User: The target is a Rieske domain-containing protein from Sphingomonadaceae, possibly just one domain of it: MKNEDRIEVAKLAELAAGESRAFCVRRQPILVCNSGGKIYAVANECSHAFQALEAGRIGAGWIACPAHGTRFDLATGEPLNPPAVENIATFPVEIENGRIFVDVSSIA

The starting antibody Fv is: VH: EVQLVQSGAEVKKPGESLNISCKASGYTFTDYGIAWVRQLPGKGLEWMGIIYPGYSSIRYSPSFQGQVTISADKSISTAYLQWRSLKASDSAVYYCARRNDSVGGLDLWGRGTLVTVSS VL: QSVLTQPPSVSGAPGQRVTISCAGSSSNIGGFRYVYWYQQLPGTAPKLLIYGKGERASGVPDRFSGSKSGTSASLAITGLQAEDEADYYCQSSPLLRAGVHVFGTGTKVTVL

The two are predicted to dock like this:
Amino acid sequence: MKNEDRIEVAKLAELAAGESRAFCVRRQPILVCNSGGKIYAVANECSHAFQALEAGRIGAGWIACPAHGTRFDLATGEPLNPPAVENIATFPVEIENGRIFVDVSSIA
Amino acid sequence: EVQLVQSGAEVKKPGESLNISCKASGYTFTDYGIAWVRQLPGKGLEWMGIIYPGYSSIRYSPSFQGQVTISADKSISTAYLQWRSLKASDSAVYYCARRNDSVGGLDLWGRGTLVTVSS
Amino acid sequence: QSVLTQPPSVSGAPGQRVTISCAGSSSNIGGFRYVYWYQQLPGTAPKLLIYGKGERASGVPDRFSGSKSGTSASLAITGLQAEDEADYYCQSSPLLRAGVHVFGTGTKVTVL
């Protein structure tokens, strides 16, 4: 991960299990999620109707779109049920000294 | 019958405004997206943008952001594509198409609206 | 920027098999995005042929098939018929920014 592509987005202590935080990095909406203590970063929009995911319920390894209930796998971005049929983007996460870093190298 | 009915052909001059329409029937308008697709004479298909009327959400292709306005009126199940000031380069066929959530593709198309912009 | 490149034309005799390539990248086809295929007969609106993992849309003959591998997709037409003479477009979206889809450059199929 290039240093310029490694963005600190939050402290681990700021994000409890079941919580998420929205960020905009290089003009891309990103959502950082804590699912059962594991941190994920995904695009903060449903692939179906572009609704923000940040109000969505977080379960074991997934987040539900608050608008129409598609759950997305937080590790892969894969939709687990209709109406969405396409993945959302995912971003690698690093935890260092209680700090959450997101790899944004996929964002041009 | 499930269909998208587009407004008729338009002959316009540069600088004029235009609003073309796409009326849906035979299905629940607010359950699907409506995309607009441009086809320049003799050229391929170009995605312009999409609206989801049930969520009032709109997404434009970067090439069309600021160039057109996409909107919908849910009370009459109609989507619109609008120009404030036409250019000769806007001469094209404009299609509306429904994005089916179960399929993910554009499974229902209007017949197209021919727009001719000439001085 | 996401670009889906297709050959400008392909041709075949009646009864032959033709294939149409759709070359993408890791930011679209390779990003677990589905590839859709459309047929546009002369003077008509496009029609959905292929979606999902290669499913055919309603009413599409089984001589049309789609596949995807890595960063590319392919449409195959077996038993080529005169009515298959048309323009064909692939479609996918970039991995980022939902709702920003891209059509391929288009391929004219000519039946000899």

How does it sit?

Advisor: All structures and effects here are computed by comparing predicted complexes; none is measured. Numbering runs sequentially along each chain.

The antibody grips mainly target loops. Heavy Ile50, Tyr52, Tyr55 and Ser57 gather around target His48, Ala49 and Phe50. Heavy Arg59 and light Arg97 form salt bridges with target Glu45, and heavy Arg99 with Glu86. Light CDR-L1 meets target Val85 to Asn87, while CDR-L3 reaches Ala89, Phe91 and Ile107.

User: Consider glutamate in place of heavy Arg59 and asparagine in place of heavy Arg99. Do they raise, lower, or preserve binding?

Advisor: They lower predicted binding. These arginines pair with target Glu45 and Glu86, so losing both positive charges probably hurts, though the mutant's pose is too uncertain to show how. The starting design remains the parent.

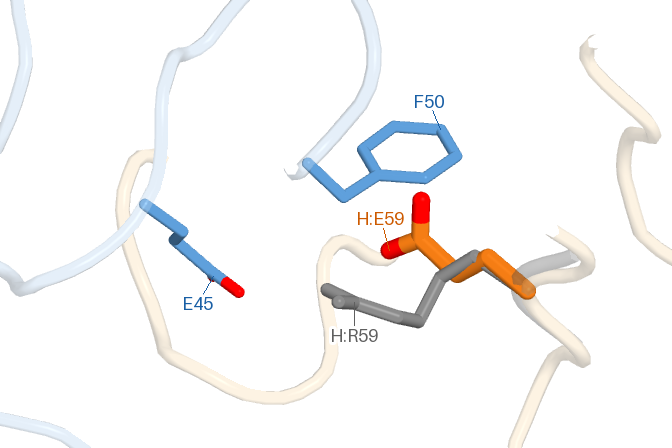
Glutamate in place of heavy Arg59, overlaid on the parent's pose by target Glu45 and Phe50, with the old side chain gray, the new orange and the target blue. Dashes in these pictures mark polar contacts in a single prediction; some don't hold up in repeat predictions, and the text doesn't count them.

User: Choose one label for asparagine in place of light Arg33 plus phenylalanine in place of light Tyr34: beneficial, detrimental, or neutral.

Advisor: Beneficial, as modelled. Asn33 keeps arginine's hydrogen bond to the target Asn87 backbone and adds packing against Glu86. Phe34 only grazes target Val85, where tyrosine packs, while light Leu95 gains contact with Asn87. The shorter side chain at 33 may fit this loop better, but neither mutation can be credited alone. This mutant becomes the parent.

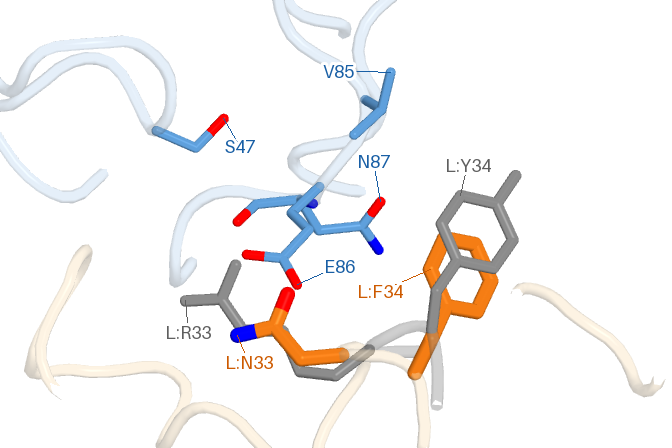
Asparagine and phenylalanine in place of light Arg33 and Tyr34, near target Val85, Glu86 and Asn87.

User: Does glutamate in place of heavy Arg59, by itself, improve binding?

Advisor: No, predicted binding is far worse, and no reliable pose emerges. Arg59 pairs with target Glu45 and lies against Phe50. Glutamate would plausibly turn that attraction into repulsion. The parent stays.

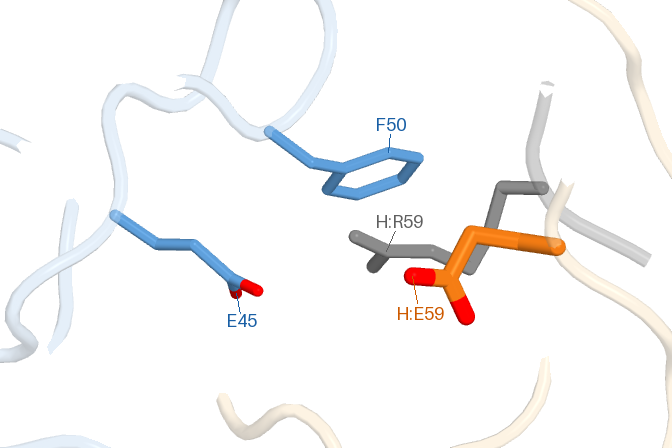
Glutamate in place of heavy Arg59, with target Glu45 and Phe50.

User: Any binding penalty from glutamines in place of heavy Tyr52 and Asp101?

Advisor: Yes, a predicted penalty, so both are dropped. Gln52 still packs against target Ala49 and Phe50, and hydrogen-bonds to the His48 backbone. Gln101 keeps aspartate's bond to His48 but leaves Pro83. Light Asn33 and Ser93 also lose target Glu86, which may outweigh the new bonding.

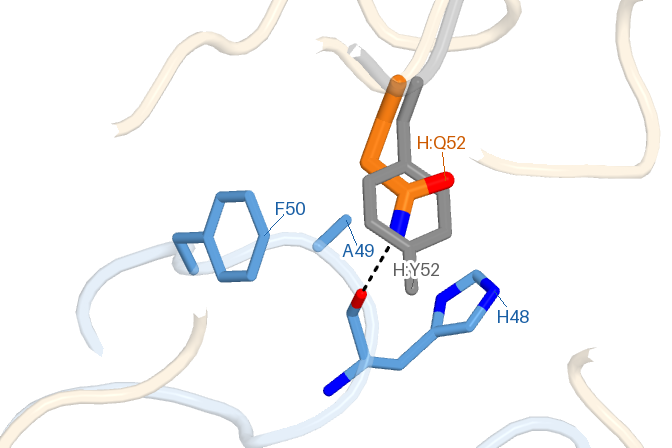
Glutamine in place of heavy Tyr52, beside target His48, Ala49 and Phe50.

User: Rate leucine in place of heavy Ile50 with asparagine in place of heavy Tyr55 as positive, negative, or null for affinity.

Advisor: Negative, by prediction, and the parent stands. Leu50 meets target Phe50 as isoleucine does. Asn55 trades the ring's packing against target His48, Ala49 and His68 for a hydrogen bond to the Ala49 backbone, a bond heavy Ser57 loses. The reduced packing is a likely cost.

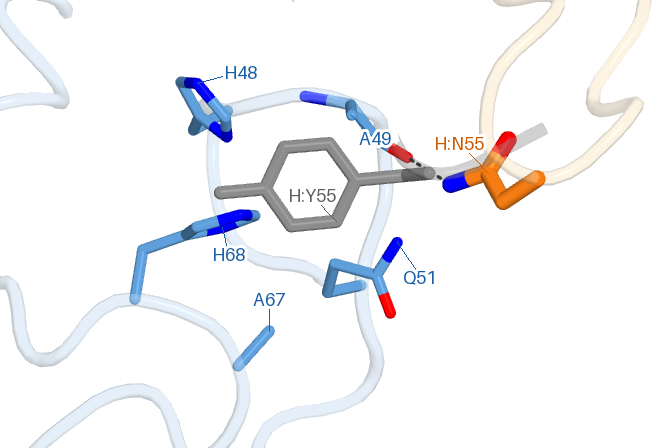
Asparagine in place of heavy Tyr55, near target His48, Ala49 and His68.

User: Is binding lost with glutamate in place of heavy Tyr52 and lysine in place of light Asn33?

Advisor: Yes, predicted binding declines sharply, and neither is kept. Without a dependable pose the cause is uncertain. A charge may be poorly tolerated where Tyr52 covers target His48, Ala49 and Phe50, and lysine may not reproduce Asn33's fit at Glu86 and Asn87.

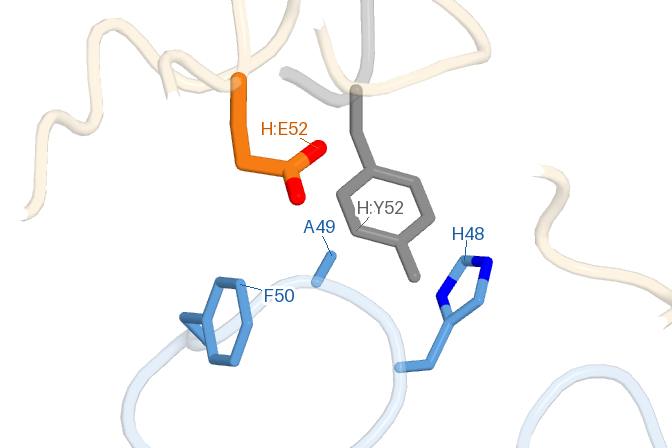
Glutamate in place of heavy Tyr52, with target His48, Ala49 and Phe50.

User: Consider tyrosine in place of heavy Arg59 and phenylalanine in place of light Gly99. Which way does binding move?

Advisor: Far down in the prediction, with no trustworthy pose, so the parent holds. Tyrosine cannot form Arg59's salt bridge to target Glu45. Gly99 sits just beside target Phe50, where a large ring might not fit. Either could be responsible.

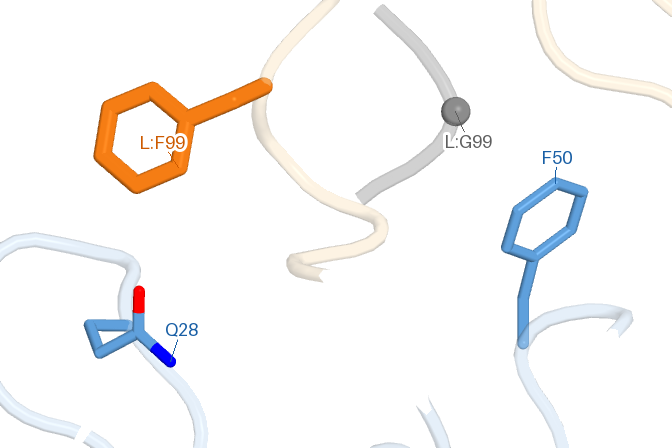
Phenylalanine in place of light Gly99, overlaid on the parent's pose near target Gln28 and Phe50.

User: Which label suits leucine in place of heavy Tyr52 plus histidine in place of light Pro94?

Advisor: Strongly beneficial, as computed. Leu52 keeps target Ala49 and Phe50 but releases His48, and heavy Arg99 swaps its Glu86 salt bridge for a hydrogen bond to the His48 backbone. Light Gly31 and Asn33 gain bonds to target Asn87 and Val85, respectively.

A compact hydrophobic side chain may let the interface settle differently. Neither proline nor histidine at 94 contacts the target steadily, but the swap could reshape CDR-L3, so the credit cannot be divided. Both mutations join the parent.

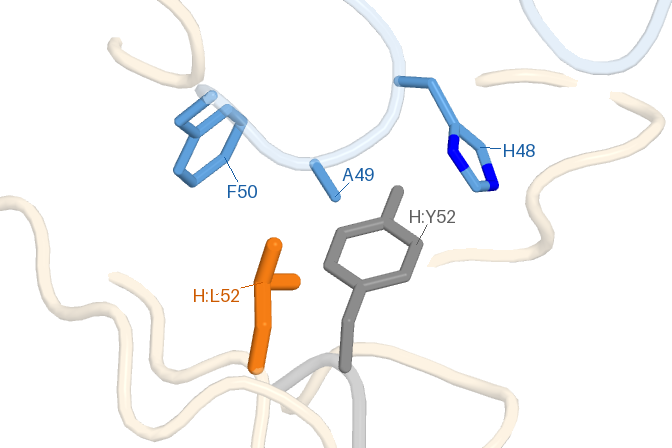
Leucine in place of heavy Tyr52, beside target His48, Ala49 and Phe50.

User: Do proline in place of heavy Val103 and glutamate in place of light Gly99 make it bind better?

Advisor: No, it is predicted to bind far worse, and both are discarded. Pro103, like valine, only brushes target Val85. Glu99 finds no lasting partner, whereas glycine grazes target Phe50. Heavy Ser57 also loses Phe50, and light Leu95 loses Ile107. Altered loop shape or an acid near the target's glutamates could be responsible.

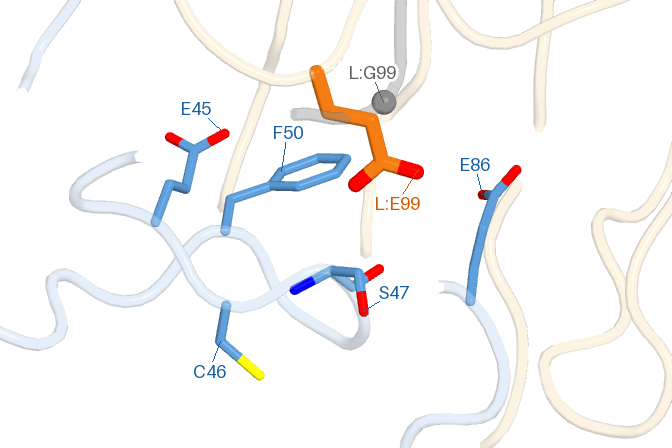
Glutamate in place of light Gly99, near target Glu45, Phe50 and Glu86.

User: Any penalty from arginine in place of light Asn33 and leucine in place of light Arg97?

Advisor: Yes, a large predicted one. Arg33 gains a salt bridge to target Glu86 but loses asparagine's bond to the Val85 backbone. Leu97 gives up arginine's salt bridge to target Glu45 and packing against Pro29, and light Leu95 leaves Ser106 and Ile107. The new charge pair apparently cannot compensate. The parent is unchanged.

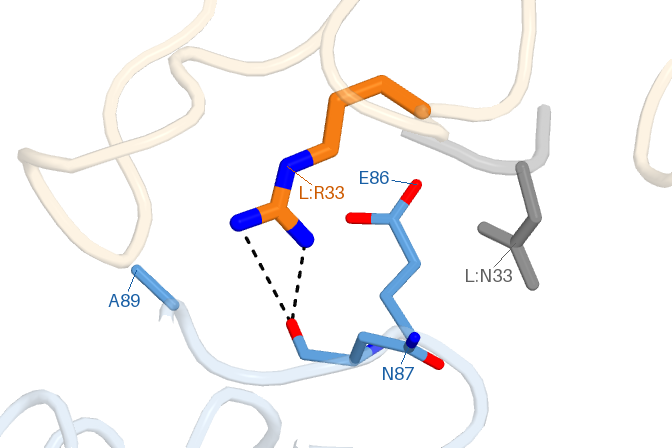
Arginine in place of light Asn33, with the parent overlaid on the new pose by target Glu86 and Asn87.

User: Rate threonines in place of light Gly31 and Leu95 for affinity.

Advisor: Strongly negative in the model, so neither stays. Thr31 loses glycine's backbone hydrogen bond to target Asn87. Thr95 merely skims Ala89, whereas leucine packs against target Phe91, Ser106 and Ile107. Light Leu96 picks up some of that packing, but threonine seems too short and polar for this patch.

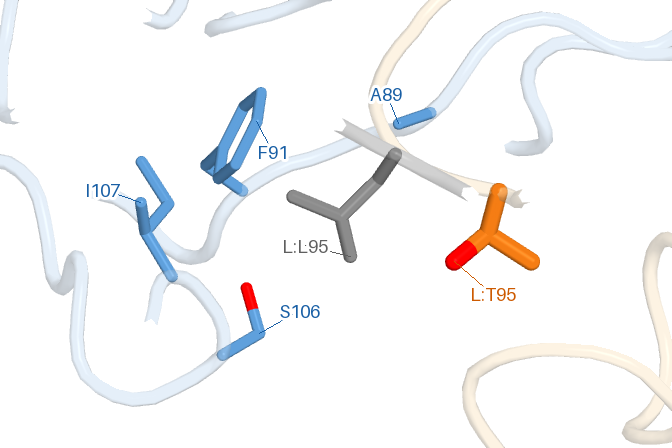
Threonine in place of light Leu95, near target Ala89, Phe91, Ser106 and Ile107.

User: Is binding lost with methionine in place of heavy Val103 and glutamate in place of heavy Gly104?

Advisor: Yes, modelled binding falls steeply, and the parent stays. Met103 hardly reaches target Val85, just like valine. Glu104 packs against Val85 and Glu86 more than glycine does, but puts negative charges close together. Repulsion or crowding may explain why light Asn33 loses contacts along that target loop.

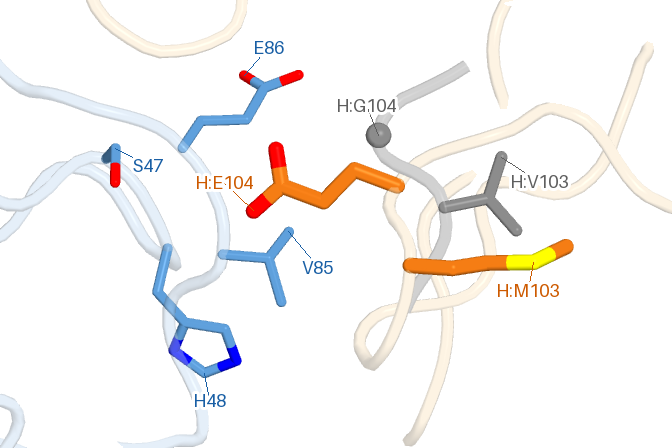
Methionine and glutamate in place of heavy Val103 and Gly104, near target Val85 and Glu86.

User: Consider aspartate in place of heavy Leu52. Does it raise, lower, or preserve binding?

Advisor: It greatly lowers predicted binding and is dropped. Leucine packs against target Ala49 and Phe50, while aspartate only grazes His48 and Ala49. This lone mutation suggests that the site favors nonpolar contact over a short, charged side chain.

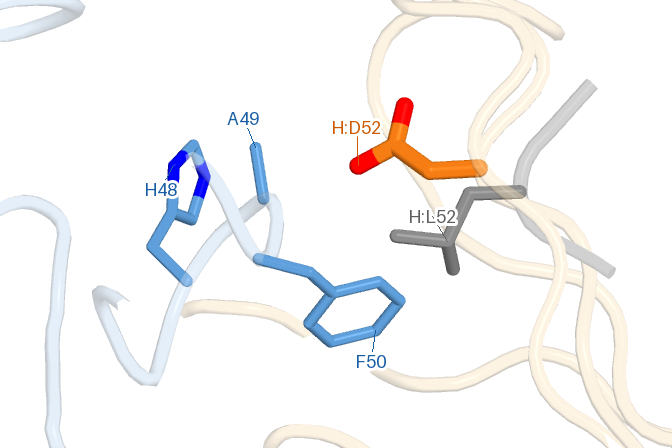
Aspartate in place of heavy Leu52, with target His48, Ala49 and Phe50.

User: Choose a label for tryptophan in place of heavy Ser102 plus tyrosine in place of light Arg97.

Advisor: Detrimental, as predicted, so the parent remains. Trp102 makes no more of target Val85 than serine does. Tyr97 loses the Glu45 salt bridge and Pro29 packing, only brushing target Arg27, Gln28 and Glu45. As with leucine there, the missing positive charge is a plausible cause.

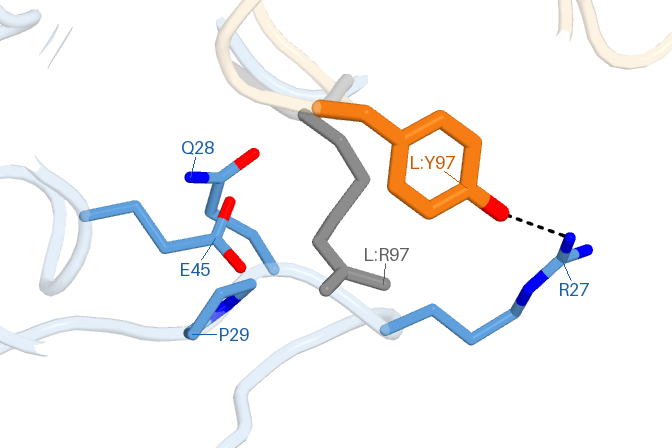
Tyrosine in place of light Arg97, near target Arg27, Gln28, Pro29 and Glu45.

User: Does serine in place of light Gly31 improve binding?

Advisor: Yes, predicted binding goes up. Serine keeps the backbone hydrogen bond to target Asn87, which the threonine mutant lacks. Light Leu95 gains a backbone bond to target Gln28, while light Asn33 gives up contacts with Val85 and Glu86 and bonds to Glu78. These exchanges do not clearly explain the gain, though serine may subtly reposition CDR-L1. This is the new parent.

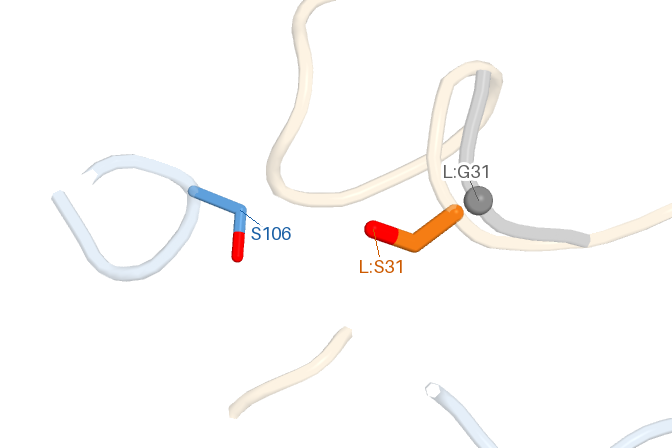
Serine in place of light Gly31, with target Ser106.

User: Any penalty from lysine in place of light Asn33 and valine in place of light Leu95?

Advisor: Yes, a heavy computed penalty, and neither is kept. Lys33 forms a salt bridge with target Glu78 but loses asparagine's hold on Asn87. Val95 just skims target Ala89, losing Gln28, Phe91, Ser106 and Ile107. Valine is hydrophobic, so leucine's reach may matter too.

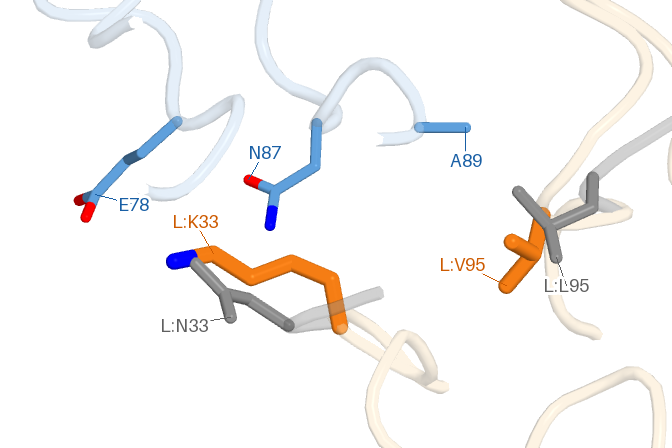
Lysine and valine in place of light Asn33 and Leu95, with the parent overlaid on the new pose by target Glu78, Asn87 and Ala89.

User: Rate phenylalanines in place of heavy Leu52 and Arg99.

Advisor: Strongly negative for predicted affinity, so the parent stands. Phe52 packs against target Ala49 and Phe50 as leucine does. Phe99 loses arginine's hydrogen bond to the target His48 backbone and finds no steady replacement. That makes 99 the likelier culprit, though the extra bulk at 52 could contribute.

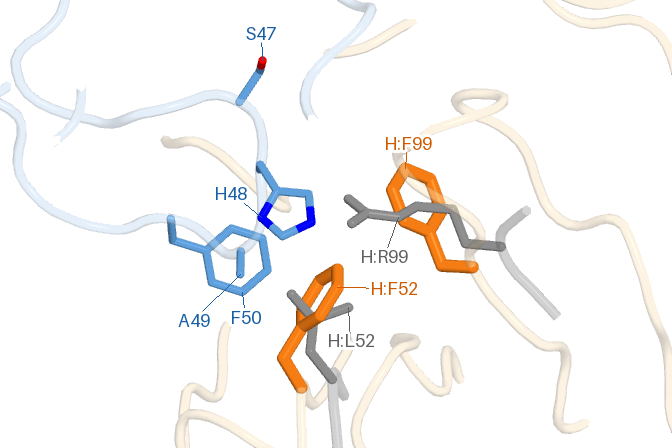
Phenylalanines in place of heavy Leu52 and Arg99, near target His48, Ala49 and Phe50.

User: Is binding lost with glutamate in place of heavy Val103?

Advisor: No, predicted binding is roughly preserved. Both side chains only graze target Val85, which probably explains the tolerance for charge. Elsewhere, the backbone bond to target Gln28 passes from light Leu95 to Leu96. With no clear gain, valine stays.

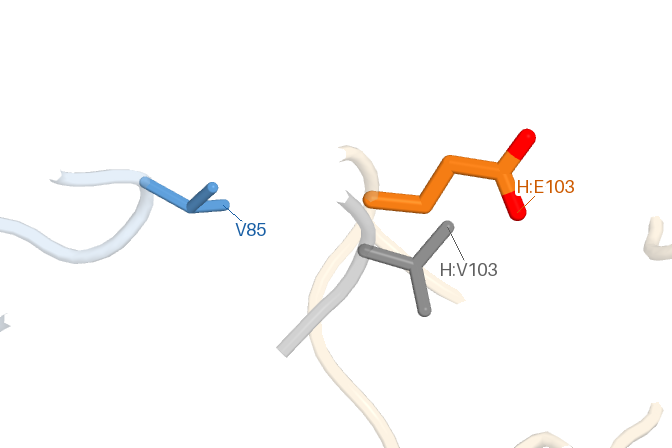
Glutamate in place of heavy Val103, beside target Val85.

User: Which design is best overall?

Advisor: The one carrying heavy Leu52 and light Ser31, Asn33, Phe34 and His94: VH: EVQLVQSGAEVKKPGESLNISCKASGYTFTDYGIAWVRQLPGKGLEWMGIILPGYSSIRYSPSFQGQVTISADKSISTAYLQWRSLKASDSAVYYCARRNDSVGGLDLWGRGTLVTVSS VL: QSVLTQPPSVSGAPGQRVTISCAGSSSNIGSFNFVYWYQQLPGTAPKLLIYGKGERASGVPDRFSGSKSGTSASLAITGLQAEDEADYYCQSSHLLRAGVHVFGTGTKVTVL

It is predicted to bind far better than the starting design, with a confidently modelled interface.

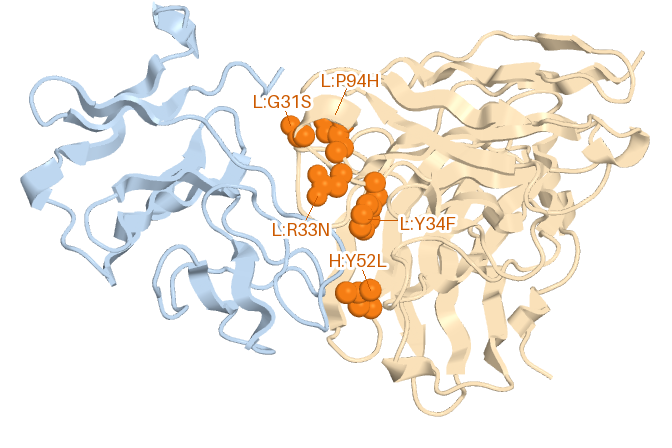
The final complex, with the target pale blue, the antibody pale orange and side chains differing from the start as orange spheres.

User: What does this target want from a binder?

Advisor: The predictions favor positive charges facing target Glu45, supplied by heavy Arg59 and light Arg97. Around target His48, Ala49 and Phe50, they favor hydrophobic leucine at heavy 52, an aromatic ring at heavy 55 and a hydrogen-bond donor, arginine, at heavy 99. Near target Asn87, they favor small polar side chains, light Ser31 and Asn33, while the Phe91 and Ile107 patch suits leucine's reach at light 95.

They argue against acids at heavy 52, 59 and 104, long basic residues at light 33, shorter side chains at light 95, and replacing light Gly99 with something bulky or acidic. The firmest evidence concerns heavy 52 and 59 and light 31, where single mutations shift predicted binding; the rest is inferred from paired changes.